Changing a nanobody against the Xre regulator

The binder covers a largely helical surface of Xre, an HTH-type transcriptional regulator from Bacillota. Basic side chains lie at one side of this surface, acidic ones at another, and leucine and aromatic residues fill out the patch.

Target sequence: MENNTFGSRLKALRISKRLTQENFANLFYLNKSSISKYEKDKNLPENQLLIKIADFFEVSVDYLLCRTDQPKLLPSNPKPMTCEEFLKSYVFSNEEVDSFSSYFSFPESYKQEVLDFINFKSSSGK

Starting nanobody: QVQLQESGGGLVQPGGSLRLSCAASGTIISLKDMGWYRQAPGKERELVASIMSSGNTFYAESVEGRFTISRDNVKNTLYLQMNSLKPEDTAMYYCRDLDGPSWGQGTQVTVSS

Folding the sequences together gives this model.
């Protein structure tokens, strides 16, 4: 019930960004009372403002209007970061990247053995 | 541990410019929703500019057209370029990761006639 209204979703999104009603209102040339009314489902924003709010939170308008529970539009051609690209963005050696890539190809039982060893080393101080 | 260190504040005459910097460690600024806040004496902290992880920017009406938020992914640094400064812009300025609890220590901007 509470997370099934425009106002409840807006409030949850605002709180997730650690924004006061005043801080949020300022970005949209509104006052605090306007945000309060939206969050209590007393008013809806006009179309252009609704779009700007959706853009700020990077969610769909359909999510804000409770037509979906999926907050983001799925792109027709997503460009995810591959595991290798992610690992190279941290200062890992080529050997470390190869080892991590091998881990992801292991059967689940082998993965668990690796995880158990890592946990053992972490708890023992090296 | 995330650490944010603001710098670049100072005393400036009305109409002047300043560029604030926020050096970050323990986080990657380009992957975060970042913001600049200010707090004048006796007032609550005010969010004046944000740059979302997508690169989209948002500004409070009081600073729109005068302030520009940006980031340098190589230096892992957030910036606030402040032009056409006014006495009402006098405040302590803070950078922040909007999704996290971390605040920097702030840098003072004073605009006096």
């Amino acid at each position: 019930m509470e997370n099934n209204t425009f106002g409840s979703r807006l409030k949850a999104l605002r709180i997730s960004k650690r924004l006061t009603q005043e801080n949020f209102a300022n970005l949209f040339y509104l006052n605090k009372s306007s945000i309060s009314k939206y969050e209590k489902d007393k008013n809806l924003p006009e179309n252009q403002l609704l779009i700007k709010i959706a853009d700020f939170f990077e969610v769909s308008v359909d999510y804000l209007l409770c037509r979906t529970d999926q907050p983001k539009l799925l792109p027709s051609n997503p460009k995810p970061m591959t595991c290798e690209e992610f690992l190279k963005s941290y200062v890992f050696s080529n050997e470390e990247v190869d080892s991590f890539s091998s881990y992801f190809s292991f059967p689940e039982s082998y993965k668990q053995e690796v995880l158990d060893f890592i946990n053992f080393k972490s708890s023992s101080g090296k | 541990q995330v650490q944010l260190q603001e710098s670049g504040g100072g005393l400036v005459q009305p109409g002047g410019s300043l560029r604030l910097s926020c050096a970050a460690s323990g986080t990657i600024i380009s992957l975060k929703d970042m913001g600049w806040y200010r707090q004048a004496p006796g007032k609550e902290r005010e969010l004046v500019a944000s740059i979302m992880s997508s690169g989209n920017t948002f500004y409070a009406e009081s600073v729109e057209g005068r302030f520009t938020i940006s980031r340098d992914n190589v230096k892992n640094t957030l910036y606030l370029q402040m032009n056409s400064l006014k006495p009402e812009d006098t405040a302590m300025y803070y950078c922040r990761d909007l999704d996290g609890p971390s605040w920097g220590q702030g840098t003072q901007v004073t605009v006096s006639s």

All structures and binding effects here come from computation, and none is an experimental finding. Residues are numbered sequentially along each chain, without an antibody numbering scheme. Each variant is compared with the parent sequence, the best design up to that point.

1. What do S50D, S54Q and F58G do in CDR2? Binder S50 grazes target L27 and F56, S54 hydrogen-bonds to target E58, and F58 rests against target F28, D55 and F56. Result: Predicted binding is much weaker, with no reliable placement. Losing the ring and putting a charge beside nonpolar residues may both be costly.

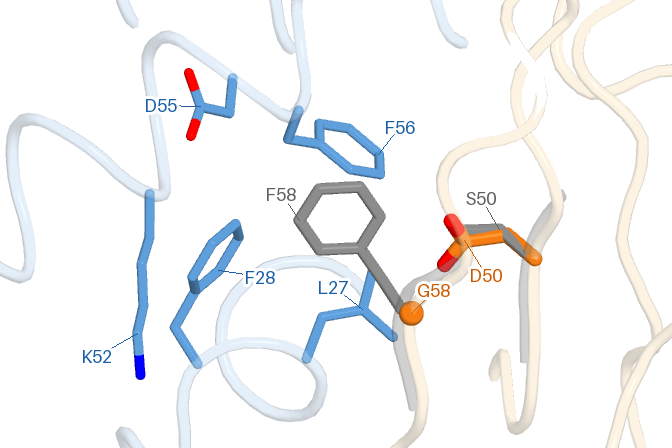
F58G and S50D near target L27, F28 and F56, with old side chains gray, new ones orange and target residues blue. The close-ups each come from a single predicted structure, whose polar contacts are dashed; the description keeps to bonds found in a majority of the models.

2. How does the binder respond to I28V, D99L and P101N? In CDR1, I28 leans on target Y90. In CDR3, D99 forms a salt bridge with target K17 and a backbone hydrogen bond to R18, which binder P101 brushes. Result: Predicted affinity falls sharply. The binding geometry is uncertain, so the cause is unclear.

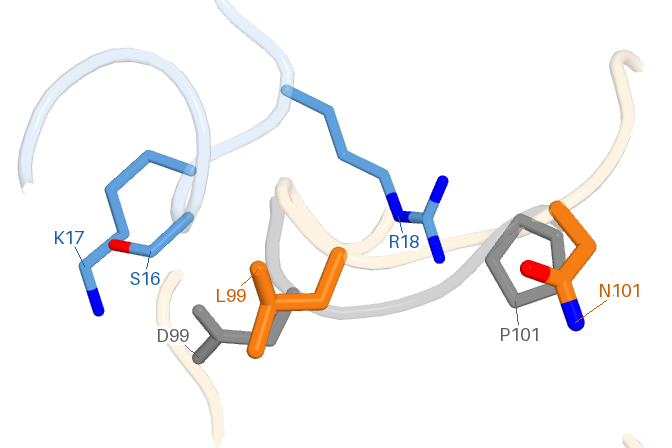
D99L and P101N beside target S16, K17 and R18.

3. What happens when D99L is paired with S53V? Binder S53, in CDR2, lightly touches target E58, while D99 holds target K17 and R18. Result: The modelled interaction gets weaker, and no dependable pose emerges. Both changes put nonpolar groups beside charges, which may be unfavorable.

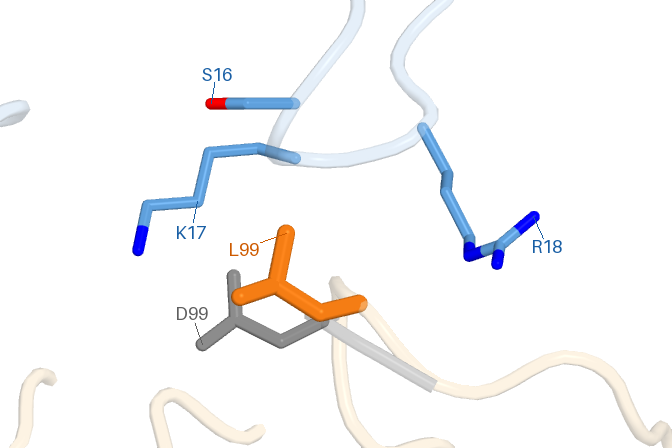
D99L with target S16, K17 and R18.

4. What follows from F58K and L98F? Binder F58 lies on the patch around target F28 and F56, and L98 in CDR3 skims target S16, K17 and R18. Result: This variant is inferior by the score and cannot be placed with confidence. A flexible, charged lysine is probably a poor substitute for a ring among aromatic neighbors.

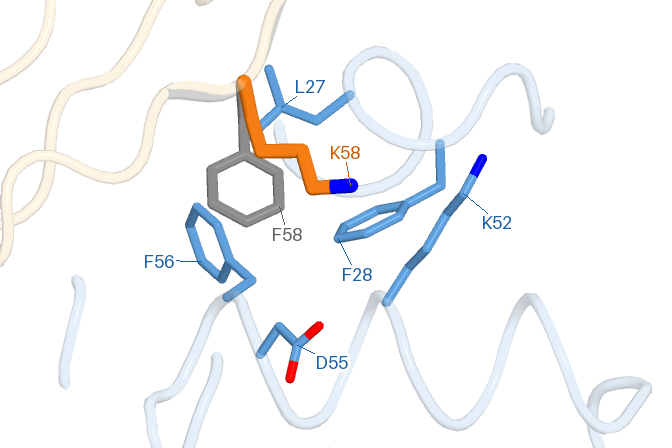
F58K near target L27, F28, D55 and F56.

5. What is the effect of L31F and M52K? Binder L31, in CDR1, has no steady partner, while M52 in CDR2 presses against target F56. Result: Predicted affinity drops steeply, leaving the pose unresolved. Methionine can mold itself to an aromatic face, and charging that contact may disrupt it.

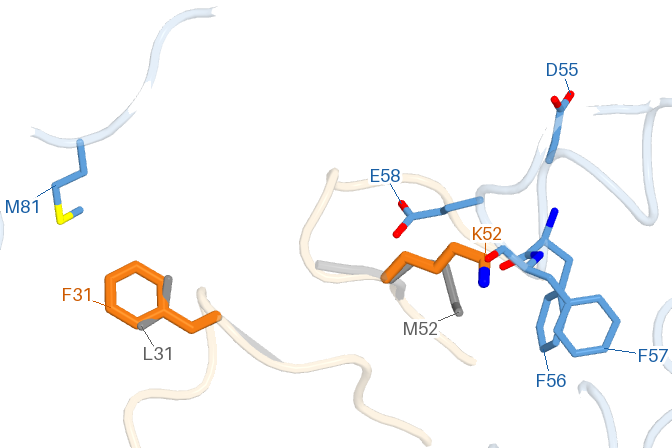
M52K and L31F with target D55, F56, E58 and M81.

6. How do I28L and F58I compare with the parent sequence? Binder I28 contacts target Y90, and F58 meets target F28, D55 and F56. Result: Predicted binding is weaker, without a trustworthy pose. Both positions stay hydrophobic, so shape may matter: branched isoleucine cannot reproduce a flat ring.

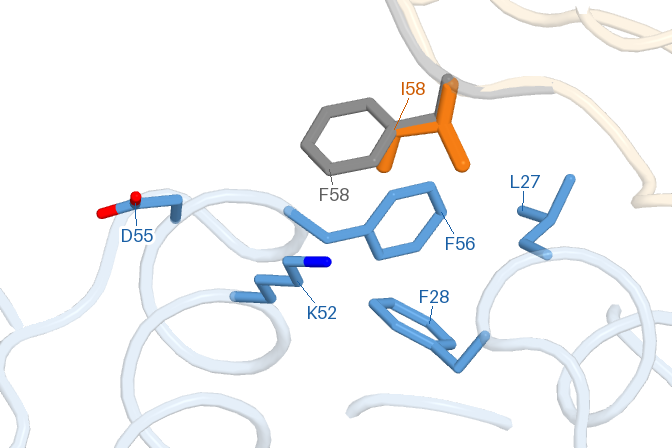
F58I beside target L27, F28 and F56.

7. What comes of S54G with F58V? Binder S54 offers a hydrogen bond to target E58, and F58 covers the aromatic patch. Result: The modelled interaction gets far weaker, and its geometry is unsettled. Valine may be too short to span target F28 and F56, though the glycine could also contribute.

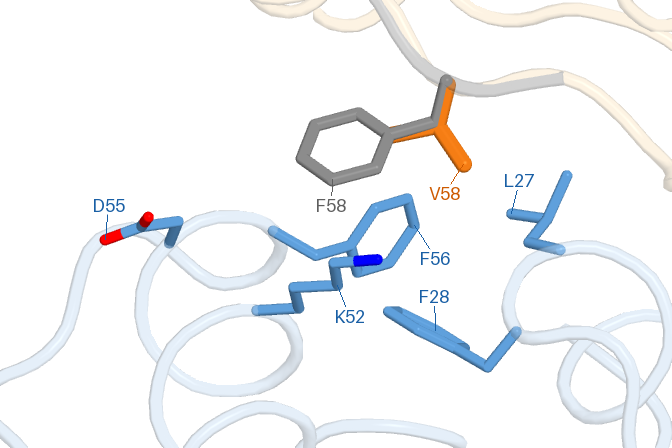
F58V near target F28, D55 and F56.

8. What do D33F, S54E and L98D bring? Binder D33, in CDR1, forms a salt bridge with target K17 but also lies near the like charge of target E58. Binder S54 bonds to E58, and L98 grazes target S16 through R18. Result: By the score, the variant is far inferior, with no credible pose. It gives up a charge pair and may add repulsion near target E58.

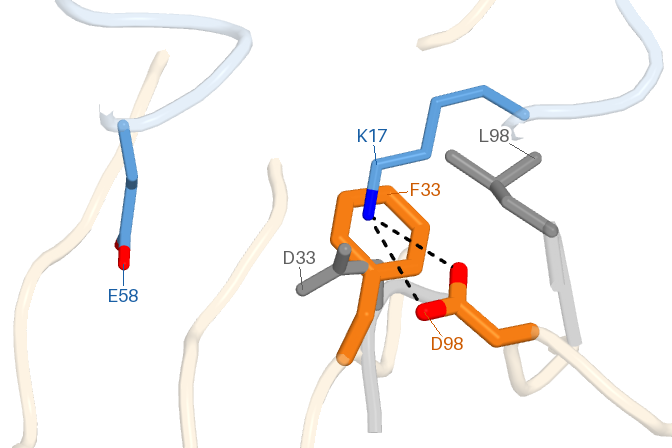
D33F and L98D with target K17 and E58.

9. How do L98W and D99A affect CDR3? Binder L98 only skims target S16 through R18, whereas D99 bonds to K17 and R18. Result: Predicted affinity falls, and placement is again uncertain. Tryptophan might be too bulky here, but its effect cannot be separated from the alanine's. The starting design is still the parent sequence.

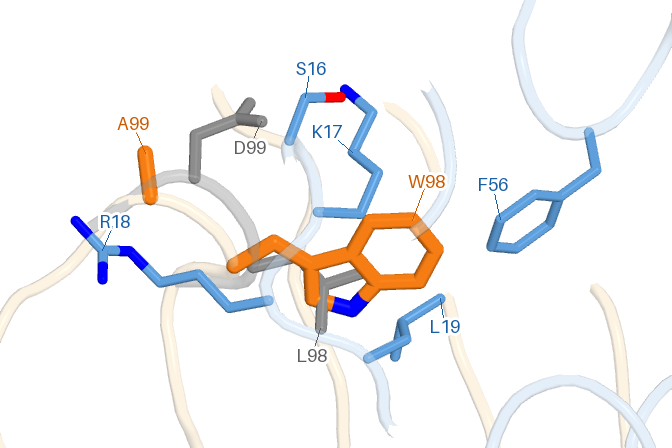
L98W and D99A near target K17, R18, L19 and F56.

10. What happens with I28S, S30G and S54L? Binder I28 rests on target Y90, S30 in CDR1 has no lasting contact, and S54 hydrogen-bonds to target E58. Result: Predicted binding is stronger, and all three changes enter the parent sequence. Binder S28 and G30 make no steady contacts. L54 lies against target E58 and makes a backbone hydrogen bond to it. Leucine may cover the glutamate's nonpolar stem, although the CDR1 changes could share the credit.

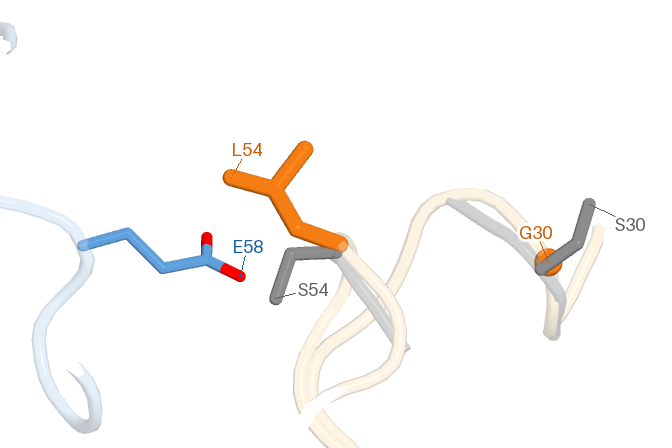
S54L and S30G, shown with target E58.

11. What do D33E and M52H do to this parent sequence? Binder D33 pairs with target K17 close to target E58, and M52 sits against target F56. Result: Predicted affinity falls a long way, with no convincing pose. The charge at 33 is preserved, so either the longer reach of glutamate or the more polar, rigid histidine may fit badly.

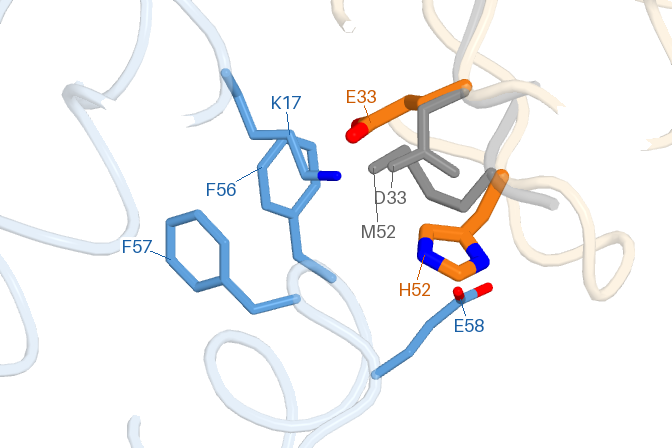
D33E and M52H near target K17, F56 and E58.

12. Where do Y59F and L98D lead? Binder Y59, in CDR2, brushes target N26, L27 and Y29, while L98 lightly touches target S16 through L19. Result: The modelled interaction gets weaker. Binder F59 keeps the same light contacts, but D98 loses target L19 and forms no salt bridge. Binder G100 also loses its backbone hydrogen bond to target R18. Position 98 seems to suit a nonpolar group despite the basic neighbors.

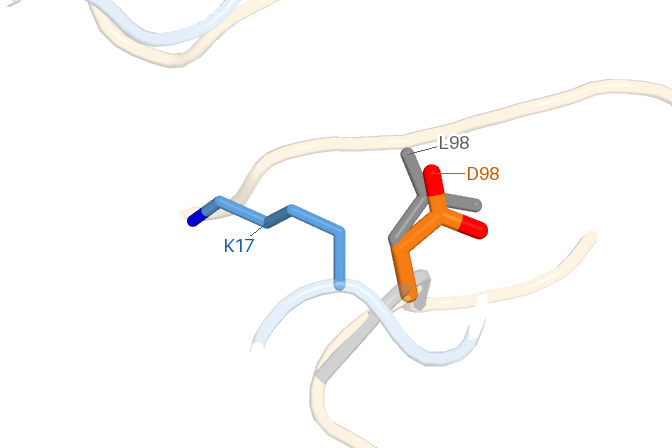
L98D beside target K17.

13. How do D33S, S53G and F58W fare together? Binder D33 pairs with target K17. In this parent sequence, S53 hydrogen-bonds to target E58, and F58 contacts target L27, F28, D55 and F56. Result: Predicted binding is far weaker, and the pose is in doubt. Two polar side chains are cut back, and the larger ring may crowd its site.

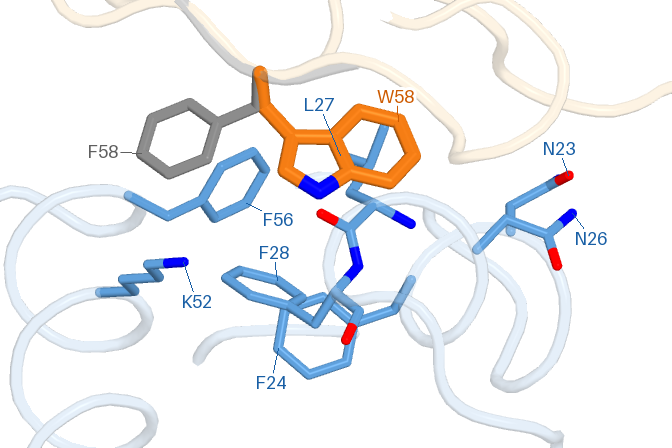
F58W among target N23, L27, F28 and F56.

14. What do S50I and F58Y change? Binder S50 grazes target L27 and F56, and F58 nestles among target L27, F28, D55 and F56. Result: The variant is inferior by the score. Both new residues lie against target F56, and Y58 hydrogen-bonds to its backbone. However, Y58 lacks the close fit to target L27, F28 and D55, and binder S53 loses its backbone bond to target E58. The added bulk probably displaces CDR2.

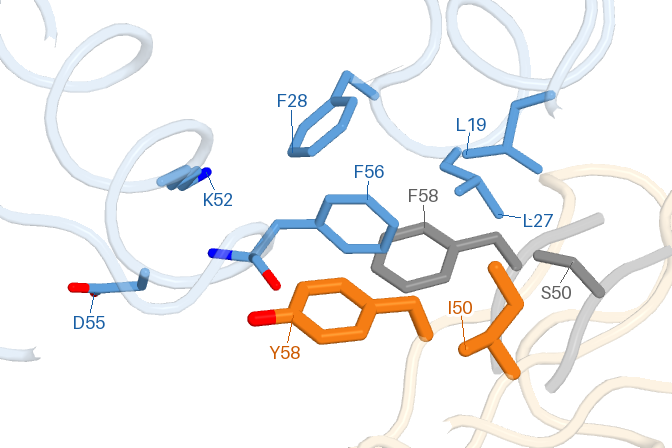
F58Y and S50I with target L27, F28, D55 and F56.

15. What results from L98F with D99G? Binder L98 skims target S16 through L19, while D99 has its salt bridge to target K17 and backbone bond to R18. Result: Predicted affinity rises, and both changes are carried forward. Binder F98 settles against target K17 and L19, while G99 only brushes R18. The salt bridge is thus dispensable here. Glycine may let the loop seat the ring, and the loss in variant 4 may have come from F58K.

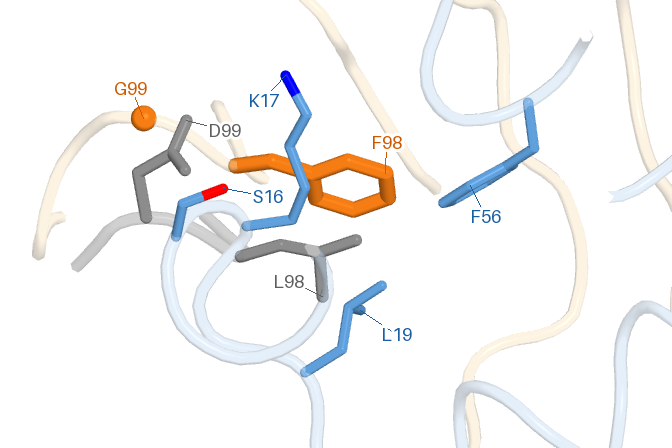
L98F and D99G near target S16, K17, L19 and F56.

16. What is the effect of L31S and G100E? Binder L31 now leans on target Y90, and G100 in CDR3 makes a backbone hydrogen bond to target R18. Result: The modelled interaction gets stronger, and both changes are kept. Binder S31 makes a backbone hydrogen bond to target K88. E100 just grazes target R18, without a salt bridge, while binder P101 now rests against that arginine. Small loop adjustments may explain the gain, but neither change is isolated.

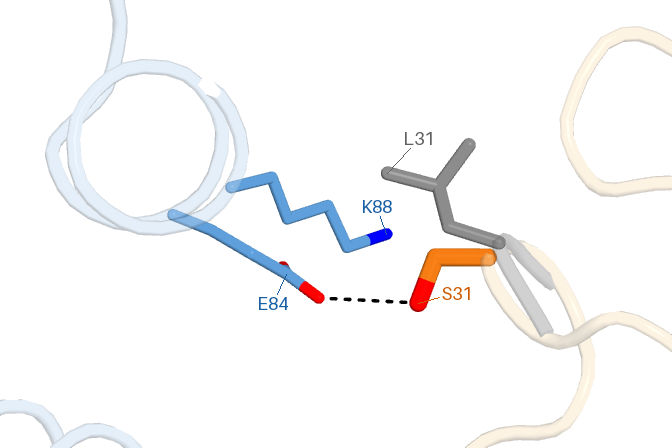
L31S with target E84 and K88.

Variant 16 is the best design overall, carrying I28S, S30G, L31S, S54L, L98F, D99G and G100E. Its predicted binding is much stronger than that of the starting nanobody, and its modelled interface is moderately confident.

Final nanobody: QVQLQESGGGLVQPGGSLRLSCAASGTSIGSKDMGWYRQAPGKERELVASIMSLGNTFYAESVEGRFTISRDNVKNTLYLQMNSLKPEDTAMYYCRDFGEPSWGQGTQVTVSS

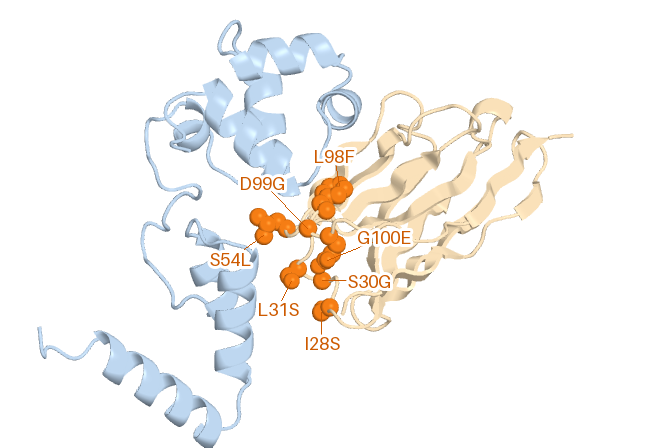
The final complex, with the target pale blue, the binder pale orange and side chains that differ from the start as orange spheres.

What does this target want from a binder? Every variant combines changes, so the preferences are inferences. The predictions favor phenylalanine at binder 58 and methionine at 52 over the hydrophobic patch around target F56. They favor aspartate at 33 for target K17, with serine at 53 and leucine at 54 engaging target E58.

In CDR3, they favor phenylalanine at 98 against target K17 and L19, together with glycine at 99, whose backbone bonds to target R18 in the final model. Binder R96 and P101 also lie against R18. In CDR1, a small residue at 31 accompanies a backbone bond to target K88. The framework contributes too, untested by any change: binder L47 meets target N23 and L27, while E61 and E64 meet target Y29.

The predictions argue against replacing binder F58, even with another aromatic residue, and against altering D33 or M52. Acidic residues at binder 54 or 98, and leucine or alanine at 99, appear only in variants with weaker predicted binding.